Tuning a helical minibinder against the regulator of nucleoside diphosphate kinase

The starting design is a three-helix minibinder of 64 residues. It sits against its target, the regulator of nucleoside diphosphate kinase from Rhodoplanes serenus, mainly through its first and third helices.

Target sequence: MRKSVIPAVRLPRADHGRLLQLARLASRDDHPVAAFLLAEVDRARVVDDAAEQGDVVVLDRWVTYRIDDGPIASHILVHPEAYVDARRQLSVLSPVGAALVGIPVGEPMPFATIEGVPRVVTALSVDPEPKVTSLTQWRRPAPRTAEHDPYDPGPSAA

Starting binder sequence: NDADNSEILRILIRALARFIRKQPSRARARRNLRSFKRKLAALMGKLSRRASRRFERIAEELLF

This is the structural model for those sequences.
């Protein structure tokens, strides 16, 4: 789009290599997010200091974000191999996770849901400290049909 | 073998994406996922344990 600016993608070198491999493997499986992630990784600039700055969404950090005008959500952005707890973690192969990775805080990033609905996600903050991720610490939570979805506004008053 | 698992996994992932696209909401998709998987039980039963776990993870990713 002529005046629409898609944010630059900046990735630490270690993240870039891991995500490129992941995107290629996901493409082999016809994963519906794979082409989008590959495009993001392909256009990324590899930076040695991204984790040091704390103003770009990187793997293994909490990101606080909002989709469109929806509720604020916070998750640890993770590689799928570390994804064990949907309450705390967001896989980089989810549509919103792939849109967030490498994006500077404050810059709106367009993406599409699996259903093809255009959305915009904006990272509001990134925790500068890495979180410890335990692969066996959590059970899969019950389905979240009764809780807020980051795509929906909050519930209305009775 | 691995070649058969890859083809079966691709078929299942395509079916999953189609299923999600036809649901009226993500909440409904999550609620109906068990029934969807039951309809594909024969095909899912051909997957190795590793490929089955990969499919389950992908389902969680797409329904997030």
């Amino acid at each position: 789009m002529r005046k629409s600016v898609i944010p630059a993608v900046r990735l630490p070198r270690a993240d870039h290599g891991r995500l490129l491999q992941l995107a290629r493997l996901a493409s082999r499986d016809d994963h519906p997010v794979a082409a989008f992630l590959l495009a993001e990784v392909d256009r990324a600039r590899v930076v040695d200091d991204a984790a040091e700055q704390g103003d770009v969404v990187v793997l293994d950090r909490w990101v606080t974000y909002r989709i469109d005008d929806g509720p604020i959500a916070s998750h640890i952005l993770v590689h799928p191999e570390a994804y064990v707890d949907a309450r705390r973690q967001l896989s980089v192969l989810s549509p919103v996770g792939a849109a967030l990775v490498g994006i500077p805080v404050g810059e709106p990033m367009p993406f599409a849901t699996i259903e093809g609905v255009p959305r915009v996600v904006t990272a509001l903050s990134v925790d500068p400290e890495p979180k410890v991720t335990s692969l066996t610490q959590w059970r899969r939570p019950a389905p979240r049909t009764a809780e807020h979805d980051p795509y929906d506004p909050g519930p209305s008053a009775a | 073998n691995d070649a058969d698992n890859s083809e079966i996994l691709r078929i299942l992932i395509r079916a999953l994406a189609r299923f999600i696209r036809k649901q009226p909401s993500r909440a409904r998709a999550r609620r109906n996922l068990r029934s969807f998987k039951r309809k594909l039980a024969a095909l899912m039963g051909k997957l190795s344990r590793r490929a089955s776990r990969r499919f389950e993870r992908i389902a969680e990713e797409l329904l997030f």

On the binder's first helix, Arg10, Ile13 and Arg14 face the target's acidic pair Asp29 and Asp30, while Ile20 and Arg21 meet target Ile114. The second helix forms salt bridges from Arg26 and Arg30 to target Glu115 and Asp149. On the third, Arg54 pairs with target Asp29, Glu61 hydrogen bonds to target His31 and Ser91, and Ile58 and Leu62 cover target His31, Pro32 and Ile114.

Every structure and effect on binding here is predicted by a model, not measured. Each variant is made from, and compared with, the best design so far, called the parent sequence.

With Arg10Lys and Glu60Gln, predicted affinity decreases. Lys10 still rests on the target's acidic pair and Gln60 on target Tyr83, so the local contacts do not explain the drop. Binder Phe64 leaves target His75, Leu90 and Val96, which may contribute.

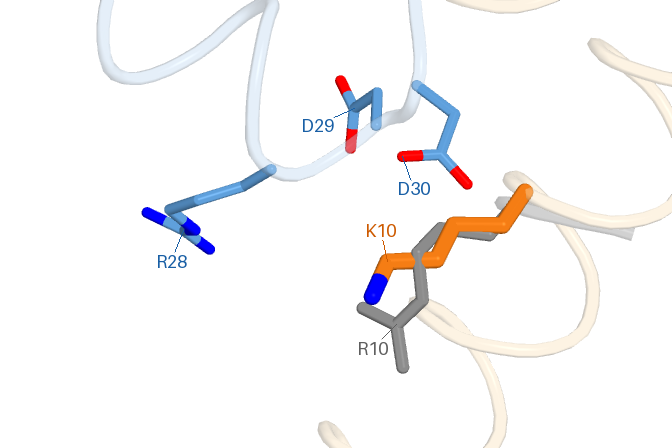
Arg10Lys beside target Arg28, Asp29 and Asp30, with the old side chain gray, the new one orange and target residues blue. Dashes in these pictures mark polar contacts in a single prediction; a bond that most other predictions lack is treated as absent in the text.

The variant Arg14Lys with Leu62Asp brings a large predicted affinity loss. In the parent, Arg14 forms a salt bridge with target Asp30 and Leu62 lies against target Pro32 and Ile114; the variant cannot be placed reliably. A carboxylate on that nonpolar patch is a likely problem, though the lysine may also cost something.

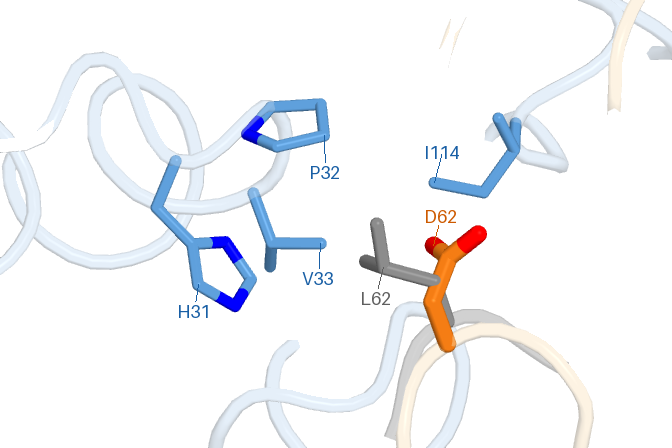
Leu62Asp laid onto the parent's pose, near target His31, Pro32, Val33 and Ile114.

Relative to the parent sequence, Arg10Ala and Arg31Ala make a much poorer predicted binder, with no dependable bound arrangement. Binder Arg31 has no consistent target contact to lose, so suspicion falls on position 10, where alanine removes both reach and positive charge beside the target's acidic pair.

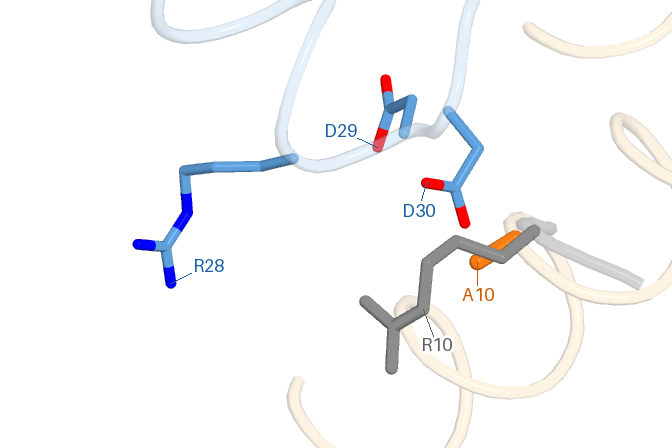
Arg10Ala next to target Arg28, Asp29 and Asp30.

As a result of Leu9Met and Arg10Leu, computed affinity falls steeply, and the binder's placement is again uncertain. Leu9 only grazes target Asp29 in the parent, whereas Arg10 lies along both aspartates. Leucine offers bulk without charge, which suggests that bulk alone does not satisfy this site.

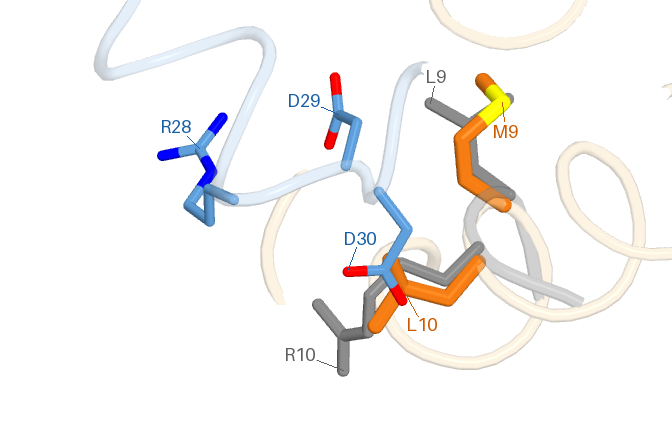
Arg10Leu and Leu9Met laid onto the parent's pose, by target Arg28, Asp29 and Asp30.

Pairing Arg30His with Ile58Leu gives a large loss in predicted affinity. Binder His30 drops the salt bridge to target Asp149, and Leu58 only brushes target His31, where isoleucine sits firmly. Binder Arg54 also loses its bridge to target Asp29, so the altered branching at 58 may unsettle the neighboring turn.

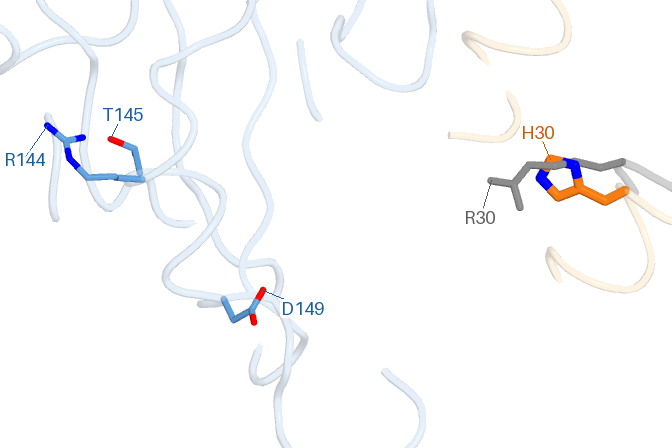
Arg30His with target Arg144, Thr145 and Asp149.

Arg10Lys with Arg26Asn is predicted to make a poorer binder than the parent. Lys10 keeps the acidic pair and adds contact with target Arg28. The short, neutral Asn26 gives up the salt bridge to target Glu115 and the contact with target Tyr151, and binder Arg30 loses its bridge too. Either substitution could be responsible.

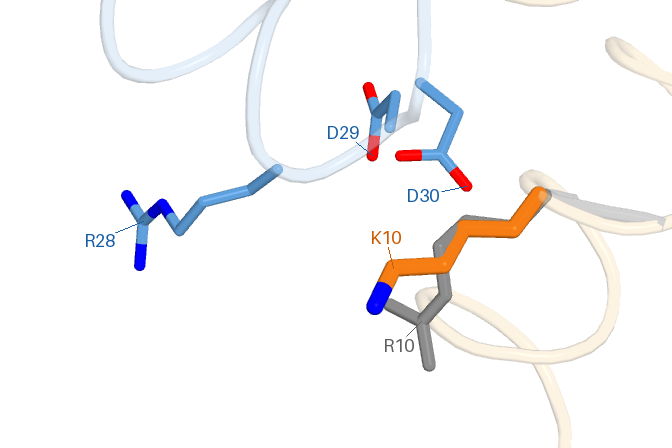
Arg10Lys alongside target Arg28, Asp29 and Asp30.

With Glu60Ser and Phe64Gln, predicted affinity increases. Ser60 adds a hydrogen bond to target Tyr83, which glutamate merely leans on. Gln64 leaves phenylalanine's target partners His75, Val96 and Pro150, keeps Leu90, meets Ser94, and hydrogen bonds to Tyr83 and the backbone of Gln89 and Ser91. An amide both donates and accepts hydrogen bonds, which plausibly suits this strand. The gain belongs to the pair, and comes even though binder Arg30 loses its bridge to target Asp149. This variant becomes the parent sequence.

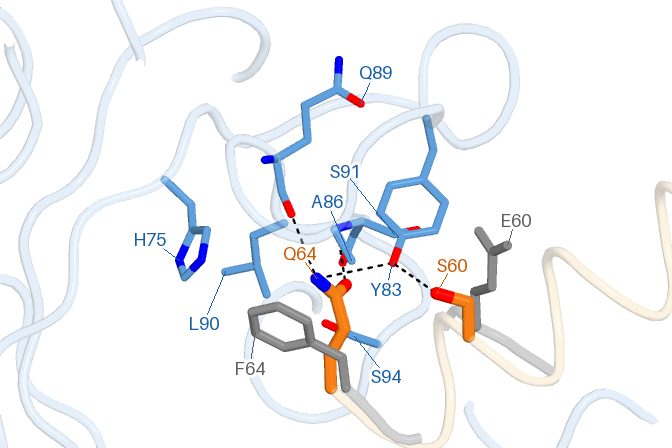
Phe64Gln and Glu60Ser among target residues including Tyr83, Gln89, Leu90 and Ser91.

The variant Ile13Asn with Leu62Gly shows a large predicted affinity loss. Asn13 trades simple contact with target Asp29 for a hydrogen bond to its backbone, and binder Asp2 and Ser6 gain polar partners. Gly62, though, lets go of target Pro32 and scarcely reaches Ile114. Losing that hydrophobic cover, with a residue that also weakens helices, probably outweighs the additions.

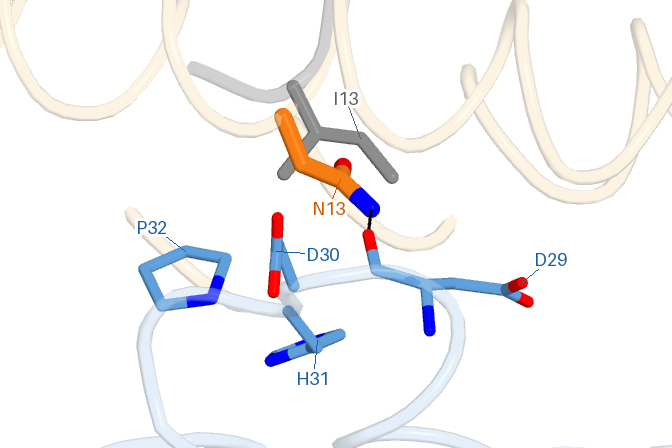
Ile13Asn by target Asp29, Asp30, His31 and Pro32.

Relative to the parent sequence, Ile13Val and Ala51Arg make a better predicted binder. Val13 skims target Asp29 through Pro32 instead of pressing on Asp29, and position 51 has no stable target contact before or after. The contacts do not explain the gain, although extra positive charge might suit an acidic surface. Both substitutions join the parent sequence.

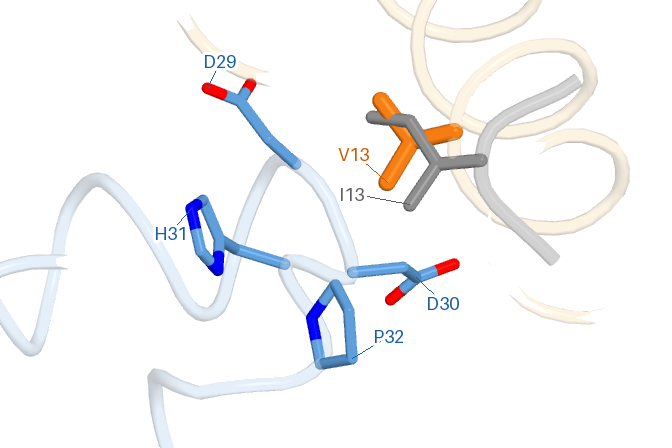
Ile13Val by target Asp29, Asp30, His31 and Pro32.

As a result of Arg53Glu and Arg57Tyr, modelled affinity drops sharply. Position 53, previously unengaged, gains a salt bridge to target Arg144. But where Arg57 lies across target Pro80 and Tyr83, Tyr57 only grazes target Tyr83 and Pro141, and the binder shifts. A rigid ring may be unable to follow arginine's flexible path.

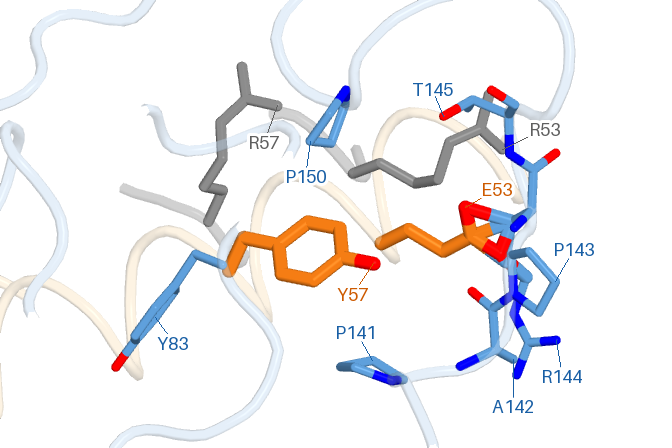
Arg57Tyr and Arg53Glu with target residues including Tyr83, Pro141 and Arg144.

Combining Arg50Tyr and Glu61Leu produces a large predicted affinity loss and leaves the binding geometry unresolved. Arg50 has no regular target partner in the parent, while Glu61 hydrogen bonds to target His31 and Ser91. Leucine can make neither bond, so it is the likelier cause.

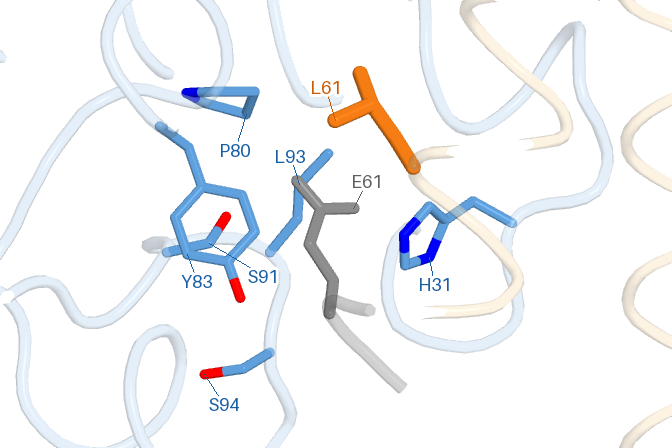
Glu61Leu laid onto the parent's pose, near target His31, Tyr83, Ser91 and Leu93.

Compared with the parent, Arg14Asn and Gln64Ser make a much poorer predicted binder that finds no convincing seat. Asparagine cannot replace the salt bridge to target Asp30, and serine is probably too short to span target Tyr83, Gln89 and Ser91 as glutamine does.

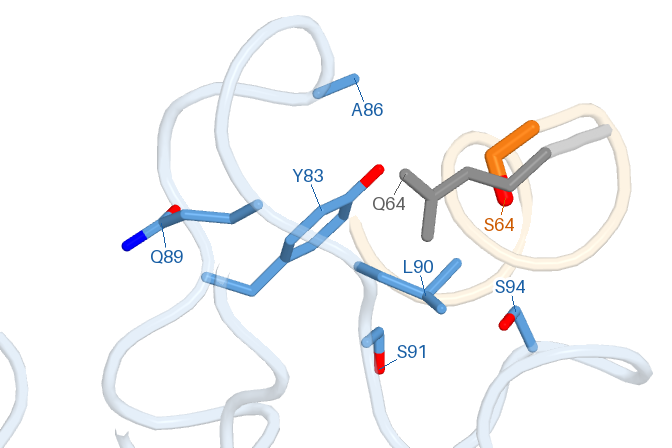
Gln64Ser laid onto the parent's pose, near target Tyr83, Gln89, Leu90 and Ser91.

With Ile58Asn and Ser60Tyr, expected affinity decreases greatly. Asn58 largely withdraws from target His31, and Tyr60 touches target Tyr83 without serine's hydrogen bond. The binder moves, bringing its Arg50 against target Glu147 through Asp149 and parting its Arg54 from target Asp29. Polarity at 58 and bulk at 60 could each spoil the fit.

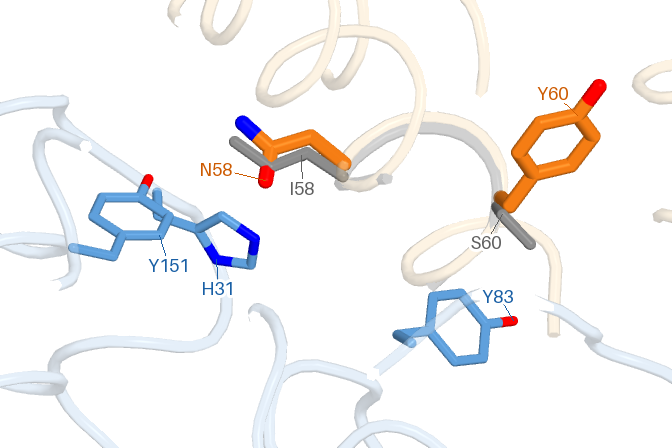
Ser60Tyr and Ile58Asn with target His31, Tyr83 and Tyr151, the parent laid onto the new pose.

The variant Ser60Pro with Glu61Ser gives a predicted affinity loss. Both new residues still touch target Tyr83, but position 60 loses its hydrogen bond there, and position 61 loses its bonds to target His31 and Ser91. Serine likely lacks the reach, and proline may strain the helix.

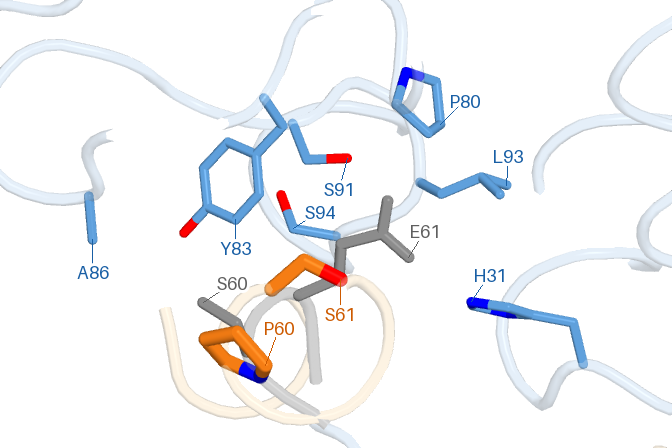
Glu61Ser and Ser60Pro among target residues including His31, Tyr83 and Ser91.

Leu9Val and Ser25Tyr are predicted to make a poorer binder than the parent. Val9 rests on target Asp29 just as Leu9 does in the current parent, and loop position 25 has no lasting target contact either way. The contacts offer no explanation.

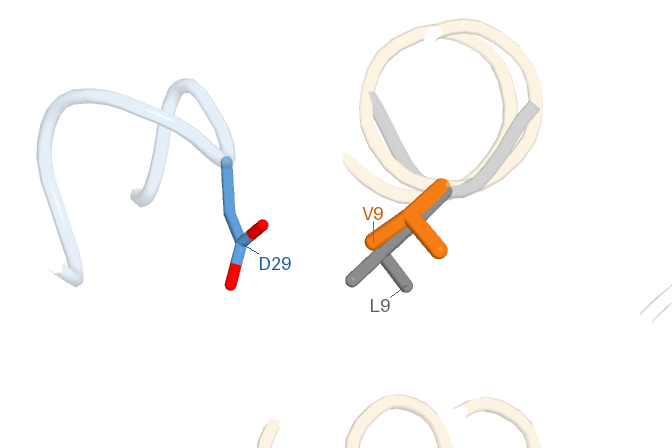
Leu9Val beside target Asp29, the parent laid onto the new pose.

As a result of Glu61Asn and Gln64Glu, computed affinity falls steeply, and no reliable complex emerges. Asn61 may fall short of target His31 and Ser91, while Glu64 keeps glutamine's shape but cannot donate hydrogen bonds to the target's backbone carbonyls.

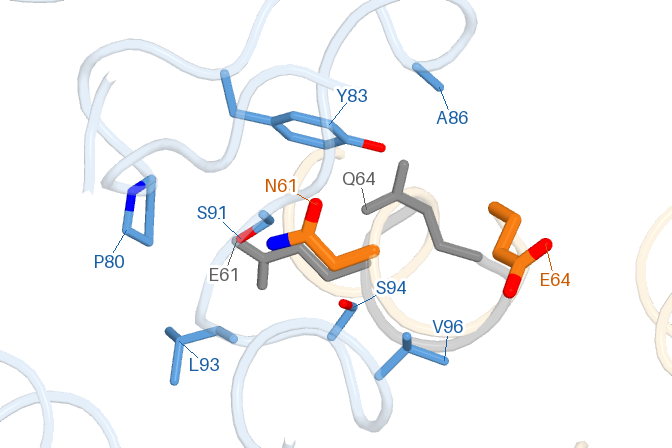
Gln64Glu and Glu61Asn laid onto the parent's pose, near target Tyr83, Ser91, Leu93 and Ser94.

Leu9Tyr with Ile20Arg brings a large predicted affinity loss. Tyr9 stays on target Asp29, and Arg20 keeps target Ile114 while adding a salt bridge to Glu115. Binder Arg10, however, loses target Arg28 and Asp30, including a backbone hydrogen bond to the former. The larger side chains may nudge the first helix out of place.

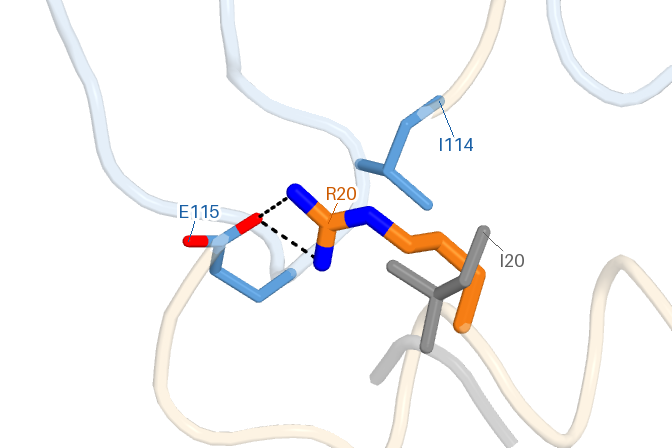
Ile20Arg with target Ile114 and Glu115.

Relative to the parent sequence, Glu61Thr and Gln64Trp make a far poorer predicted binder. Thr61 touches target Tyr83 and Ser91 without glutamate's hydrogen bonds, and Trp64 replaces glutamine's network with glancing contacts to target Tyr83 and Ala86. The binder shifts and its Ser60 leaves target Tyr83, suggesting that these polar contacts depend on one another.

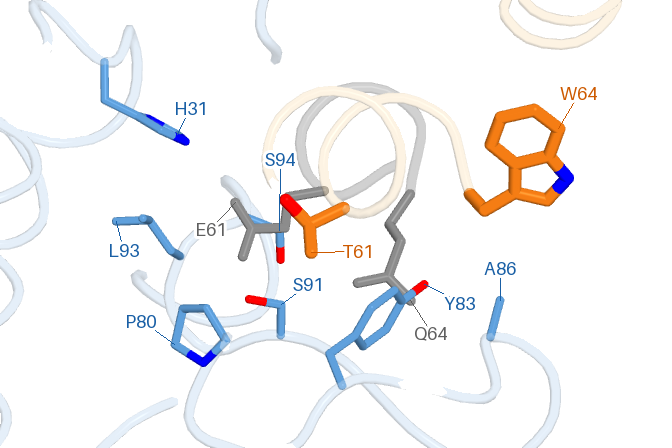
Glu61Thr and Gln64Trp among target residues including His31, Tyr83, Ala86 and Ser91.

The best design carries Ile13Val, Ala51Arg, Glu60Ser and Phe64Gln. It is predicted to bind far better than the start, with a confidently modelled interface.

Final sequence: NDADNSEILRILVRALARFIRKQPSRARARRNLRSFKRKLAALMGKLSRRRSRRFERIASELLQ

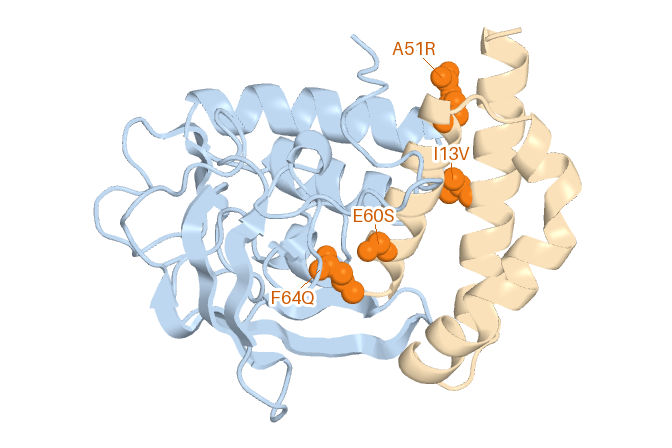
The whole final complex, target pale blue and binder pale orange, with side chains that differ from the start as orange spheres.

Because substitutions come in pairs, preferences at single positions are inferences. The predictions favor a polar cluster at the binder's C-terminal end: a small hydroxyl at 60 for target Tyr83, glutamate at 61 for target His31 and Ser91, and glutamine at 64 for the target's strand backbone. They favor designs that keep arginines at 10, 14 and 54 around target Asp29 and Asp30, and at 57 across target Pro80 and Tyr83. The binder's nonpolar Ile20, Ile58 and Leu62 cover target Ile114, His31 and Pro32, and binder Val13 with Arg51 is favored for less clear reasons.

The predictions disfavor removing charge at 10 or 14, shortening binder Glu61, putting polar residues at 58 or 62, stripping the side chain from 62, and placing aromatic rings at 57, 60 or 64. They also disfavor gaining a salt bridge at the edge of the site when these central contacts are lost in exchange.